The target is a protein annotated as a threonine transporter, possibly a single domain of it.

Target sequence: MNNKIFNTEFEMSLRLLLVLSLSKNKNRTLDDLVTADFISNYSKEIGLSDSNLHGDNEFSFSEFSARRLLAQGAIKNLVLENMIKVSYSKDGFQYFISNRGQTLCSSLTSDYATEYRIYAKKALTYMDSKNDKELLNLFGQAASKSLWKE

Starting binder, a 72-residue minibinder: MTREEFREIAKKVLKDVGLSEEELEEFVDLKYKNFEKLRDNMNEEDEKKYVKRVASFGKDAVILLKAIEEDR

A model of the two together, with the target as the first chain:
Amino acid sequence: MNNKIFNTEFEMSLRLLLVLSLSKNKNRTLDDLVTADFISNYSKEIGLSDSNLHGDNEFSFSEFSARRLLAQGAIKNLVLENMIKVSYSKDGFQYFISNRGQTLCSSLTSDYATEYRIYAKKALTYMDSKNDKELLNLFGQAASKSLWKE
Amino acid sequence: MTREEFREIAKKVLKDVGLSEEELEEFVDLKYKNFEKLRDNMNEEDEKKYVKRVASFGKDAVILLKAIEEDR
């Protein structure tokens, strides 16, 4: 498949750029970004909203791992194109939006982008209210439910 | 919803971004397959919302691609 603008990695780039635009005062790790995007897509299953943005109703760890792999590629491309910047810390690489990235996000006024921002803002607020242990428990519970459906 | 109905709705949403007919067909081929996997869970109103939402994200993708191409 050679569609450069409608593939899942490029679309992940758009979502992660939007997440970072909402997180101006805090650098985020790759895992933070994957978590925020995951929560945004599965808000109904974790009780944050009445519906899911993409219509998917099933959680699985294989989908989480696949999203992390896509996010690695998306982040690499966003850094290379100067849409986001990277810093390093004891927790590893952390990312934040560039001025160019902020300007681009200001032009993203579609219905999808508007709705995604609503879900992503809730996700970031939820994540910032939890510690690492609480977040790991949440994902462990979701993974257990997915495994038992088989 | 038929593929032709899906295409016409997507075309209207995407009309301002300058896609060729070939690019529009590639979009529809990819996104209609995903739609078919989910359609059993959608009524007619949900189907229209789905295609409009997916196409609007496509507009965002074109905006990002054009911004990237301006630096090259």
């Amino acid at each position: 498949m050679n569609n450069k603008i409608f593939n899942t990695e490029f679309e992940m780039s758009l979502r992660l750029l939007l997440v970072l635009s909402l997180s101006k005062n805090k650098n985020r790790t790759l895992d933070d970004l994957v978590t925020a995007d995951f929560i945004s897509n599965y808000s109904k299953e974790i009780g944050l909203s009445d519906s899911n943005l993409h219509g998917d109703n099933e959680f699985s760890f294989s989908e989480f791992s696949a999203r992390r792999l896509l996010a690695q590629g998306a982040i690499k491309n966003l850094v290379l194109e100067n849409m986001i910047k990277v810093s390093y810390s004891k927790d590893g690489f952390q990312y934040f939006i560039s001025n160019r990235g902020q300007t681009l996000c200001s032009s993203l006024t579609s219905d999808y982008a508007t709705e995604y921002r609503i879900y992503a803002k809730k996700a970031l607020t939820y994540m910032d209210s939890k510690n690492d242990k609480e977040l790991l428990n949440l994902f462990g519970q979701a993974a257990s439910k997915s495994l038992w459906k088989e | 919803m038929t593929r032709e109905e899906f295409r016409e709705i997507a075309k209207k949403v995407l009309k301002d971004v300058g896609l060729s007919e070939e690019e529009l067909e590639e979009f529809v081929d990819l996104k209609y397959k995903n739609f078919e996997k989910l359609r059993d869970n959608m009524n007619e109103e949900d189907e229209k919302k789905y295609v409009k939402r997916v196409a609007s994200f496509g507009k965002d993708a074109v905006i990002l691609l054009k911004a990237i191409e301006e630096d090259r």

The target's site combines nonpolar residues (I5, F6, F10, L14, L104, L108) with polar and charged ones (E11, R100, S110, Y112, E115). The binder meets it mainly through helix 3, assisted by helix 2. All structures and binding outcomes here are computed, not measured. Each variant is compared with the reference, the best design so far.

## Variant 1

Changing L to I at binder position 65 leaves the predicted hold on the target about the same. Both isomers pack against target I5 and F10, and small packing losses elsewhere have little apparent cost. The starting design remains the reference.

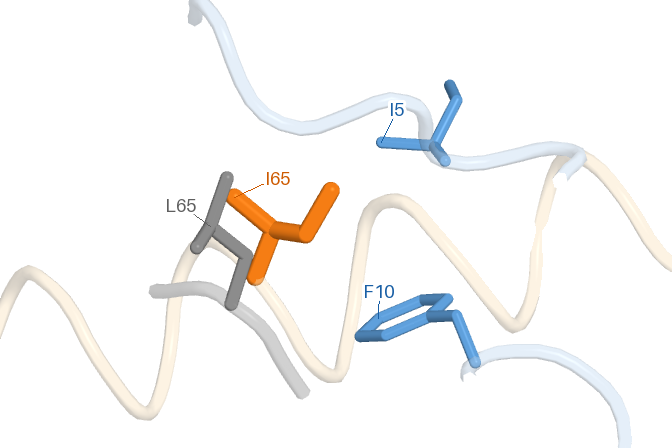
L to I at position 65 beside target I5 and F10, with the old side chain gray, the new one orange and target residues blue. Here and below, any dashes link polar atoms that lie close in one sampled model; the text counts only contacts that most of the models share.

## Variant 2

Modeling suggests that with A to P at position 61, the binder loses affinity. Proline keeps target F10 and trades I5 for L14. It also lacks the backbone NH that a helix needs, so it may strain helix 3. Alanine stays.

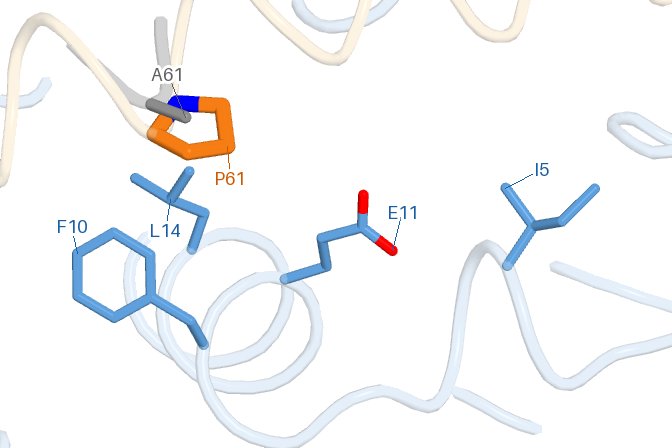
A to P at position 61, with target I5, F10, E11 and L14.

## Variant 3

If the binder takes on F to Y at position 57, its predicted engagement is preserved. The ring still packs against target E11, L14 and Y112, and tyrosine adds hydrogen bonds to R15 and the E11 backbone. These may only repay the cost of taking a hydroxyl out of water. The reference is unchanged.

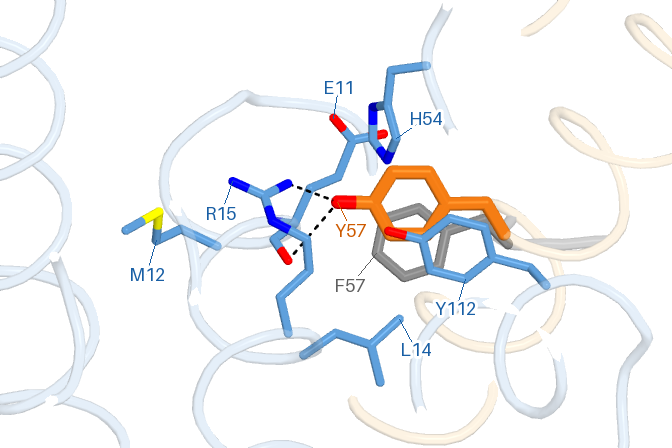
F to Y at position 57, with target E11, L14, R15 and Y112.

## Variant 4

In this model, R to Y at position 53 leaves the binder worse at binding. Tyrosine still lies against target L53 and Y112, but forfeits the salt bridge to E115 and the hydrogen bond to the L53 backbone. Packing apparently cannot replace these polar contacts, and arginine is retained.

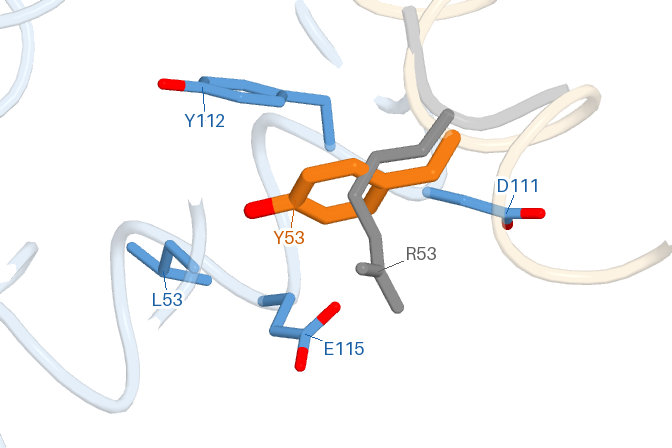
R to Y at position 53, with target L53, Y112 and E115.

## Variant 5

With L to M at position 64, predicted binding rises. Methionine keeps target F10, L14 and L104 but loses M83, while binder R53 loses its backbone hydrogen bond and nears the like-charged target K44. The contacts do not explain the gain, though a flexible, unbranched chain may fit this hydrophobic patch better. This variant becomes the reference.

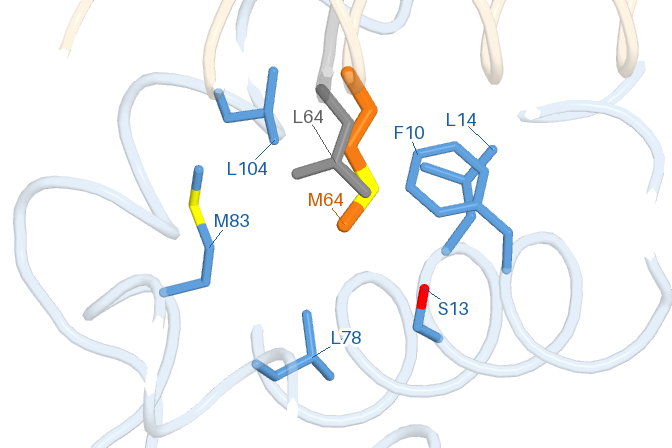
L to M at position 64, with target F10, L14, M83 and L104.

## Variant 6

Together, S to K at position 56, I to V at 63 and I to Y at 68 are predicted to be very harmful. Lysine exchanges a hydrogen bond to the target's Y112 backbone for a salt bridge with D111. Valine keeps target L108, and tyrosine adds M83 to F10 and E81. The binder shifts, perhaps to accommodate the larger side chains, but no single substitution can be blamed. None is kept.

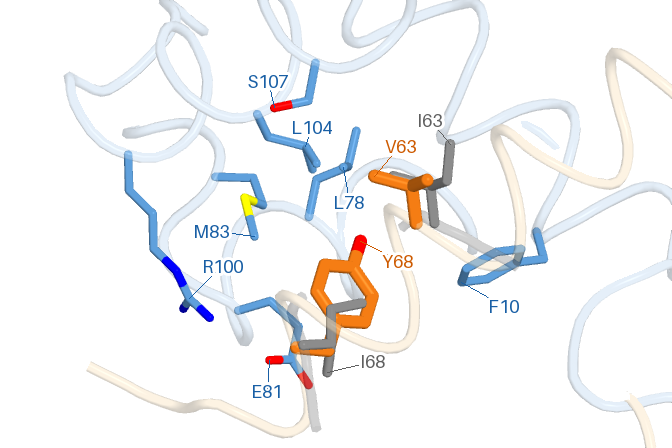
I to Y at position 68 and I to V at 63, with target F10, E81, M83 and L104.

## Variant 7

Combining L to E at position 38, F to V at 57 and A to P at 67 greatly loosens the predicted hold. Glutamate gives up packing on target N52, and valine no longer reaches L14 or R15. Proline touches target L104 but loses the backbone hydrogen bond to R100, and may distort helix 3. Binder R53 also loses its salt bridge. The causes cannot be separated, and the reference stands.

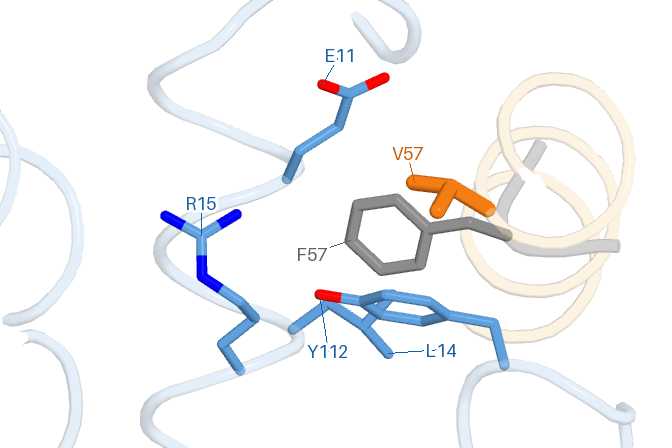
F to V at position 57, with target E11, L14, R15 and Y112.

## Variant 8

Modeling indicates that Y to T at position 50, M to F at 64 and I to G at 68 together reduce affinity. Position 50 has no lasting target contact either way. Phenylalanine extends to target L78 and M83, whereas glycine abandons the packing on F10 and E81. That loss, or glycine's poor helix propensity, may contribute. The set is dropped.

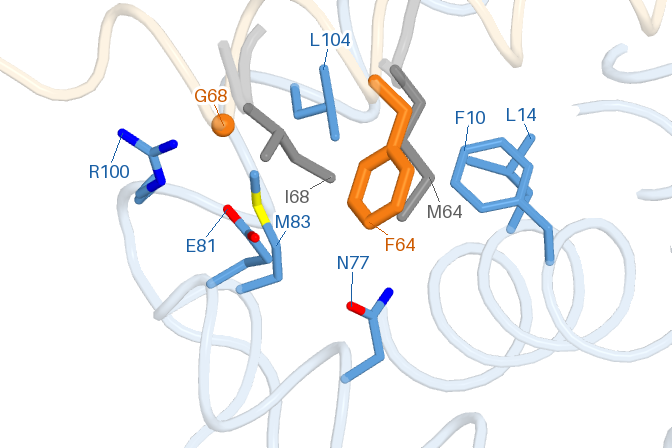
M to F at position 64 and I to G at 68, with target F10, L14, E81, M83 and L104.

## Variant 9

If the binder takes on F to M at position 57, its engagement is likely to be enhanced, according to the model. Methionine keeps target E11 and Y112 while releasing L14 and R15. Binder S56 gains a hydrogen bond to target S110 and packing on Y112, and binder K31 bonds to the target's F6 backbone. A slimmer side chain may let its neighbors seat better. This is the new reference.

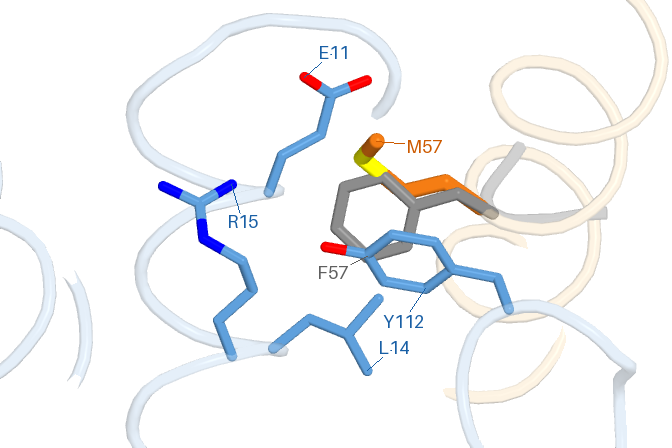
F to M at position 57, with target E11, L14, R15 and Y112.

## Variant 10

In this model, L to F at position 30 leaves the binder no better or worse at binding. Both residues pack against target F6, and the ring's extra contact with N7 seems to add little. Leucine stays.

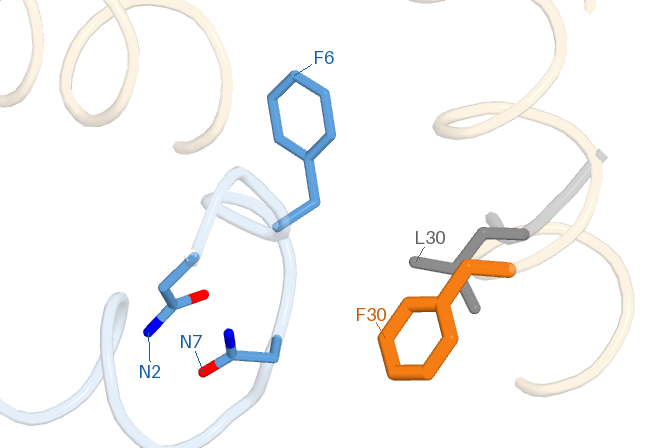
L to F at position 30, with target N2, F6 and N7.

## Variant 11

With S to T at position 56, M to V at 57 and G to M at 58, predicted binding drops sharply. No reliable binding arrangement emerges, so new contacts cannot be assigned. Previously, serine bonded to target S110, D111 and Y112, methionine packed on E11 and Y112, and glycine grazed F6. Adjacent β-branched residues and added bulk could disturb the helix or its fit. The reference is retained.

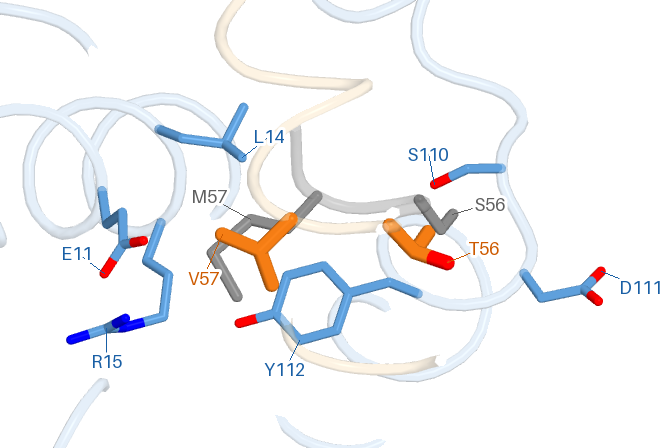
M to V at position 57 and S to T at 56, with target E11, S110, D111 and Y112.

## Variant 12

The combination of L to E at position 38, N to A at 41 and D to L at 60 is predicted to be harmful. Glutamate gains a hydrogen bond to target N57, and position 41 remains free of stable contacts. Leucine packs more widely than aspartate, adding target T109 and A113, but cannot hydrogen-bond to S110. Binder I68 also loses hold of target F10 and R100. These losses may outweigh the gains, and nothing is carried forward.

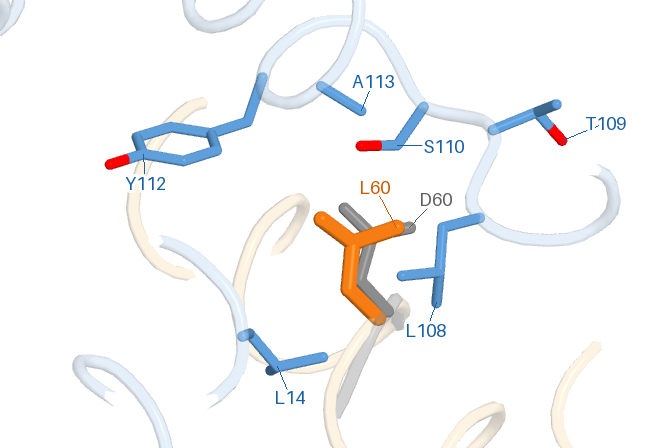
D to L at position 60, with target L14, L108, T109, S110 and A113.

## Variant 13

Changing M to Y at position 57 loosens the predicted hold. Tyrosine again bonds to target R15 and the E11 backbone, but binder L30 and K31 lose their contacts with target F6. The result agrees with tyrosine matching phenylalanine earlier, and suggests that either ring fits less well than methionine, which stays.

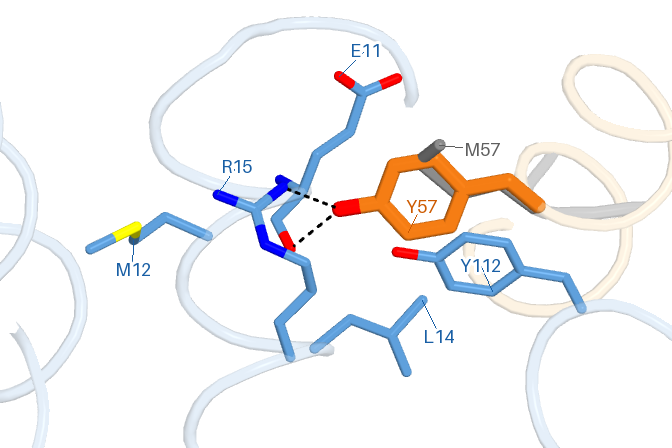
M to Y at position 57, with target E11, L14, R15 and Y112.

## Variant 14

Modeling suggests that with S to W at position 56, the binder loses affinity. Tryptophan lies against target S110, D111 and Y112 but makes none of serine's hydrogen bonds to them. This stretch appears to suit a small polar partner, and serine is kept.

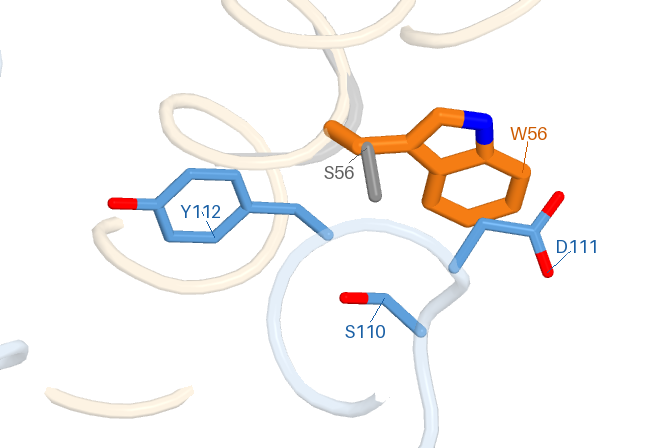
S to W at position 56, with target S110, D111 and Y112.

## Variant 15

If the binder takes on N to R at position 41, A to L at 61 and D to G at 71, its predicted engagement is enhanced. Arginine only brushes target D56 and N57, and glycine surrenders the salt bridge to R100. Leucine keeps target F10 and exchanges I5 for E11 and L14, while binder L65 and A67 gain packing on target F10 and L104, respectively. Fuller hydrophobic packing is a plausible cause, although no substitution is tested alone. All three enter the reference.

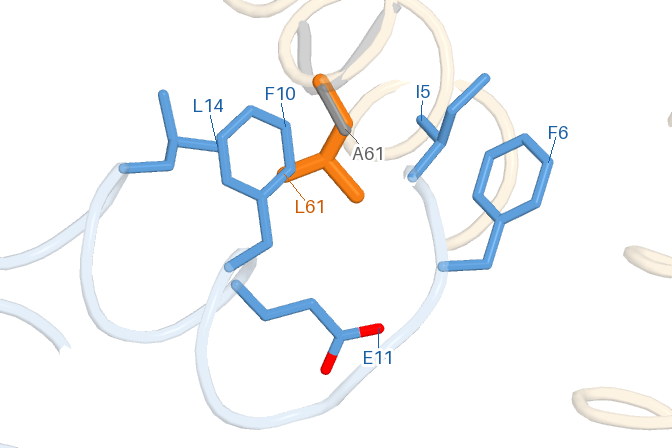
A to L at position 61, with target I5, F10, E11 and L14.

## Variant 16

In this model, R to L at position 53, D to A at 60 and R to K at 72 leave the binder worse at binding. Lysine preserves the salt bridge to target E81. Leucine loses the bonds to target E115 and the L53 backbone, and alanine loses S110 and L108. Either loss could matter, and the first echoes variant 4. The reference stands.

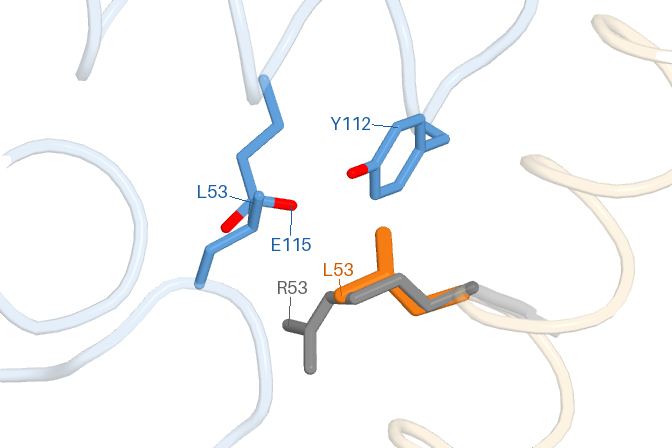
R to L at position 53, with target L53, Y112 and E115.

## Final design and target preferences

The best design is variant 15, predicted with a confident interface to bind far better than the start. It carries N to R at position 41, F to M at 57, A to L at 61, L to M at 64 and D to G at 71.

Final sequence: MTREEFREIAKKVLKDVGLSEEELEEFVDLKYKNFEKLRDRMNEEDEKKYVKRVASMGKDLVIMLKAIEEGR

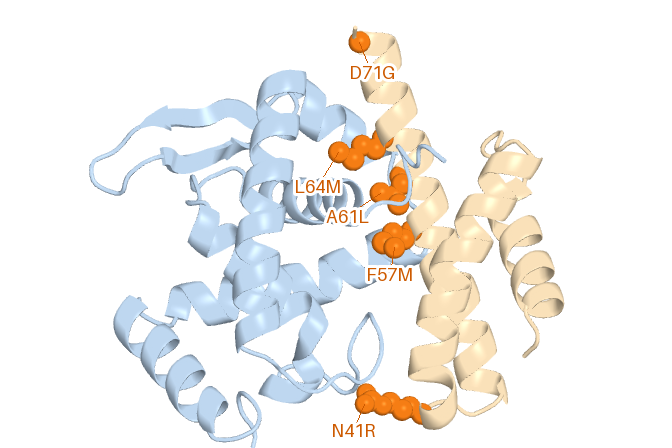
The final complex, with the target pale blue, the binder pale orange and side chains that differ from the start as orange spheres.

The predictions favor a hydrophobic face on helix 3, with binder L61, M64, L65 and I68 covering target F10 and its neighbors, and I63 against target L108. Flexible methionine is preferred to aromatic rings at position 57 and to leucine at 64. Binder L19, F27 and L30 surround target F6, and positions 30 and 65 tolerate the similar hydrophobic residues tried.

Beside this core, the predictions favor arginine at position 53 for target E115, small polar serine at 56 for target S110 through Y112, and, on less direct evidence, aspartate at 60 for target S110. They disfavor proline within helix 3, bulk at position 56, and trading these polar contacts for packing alone.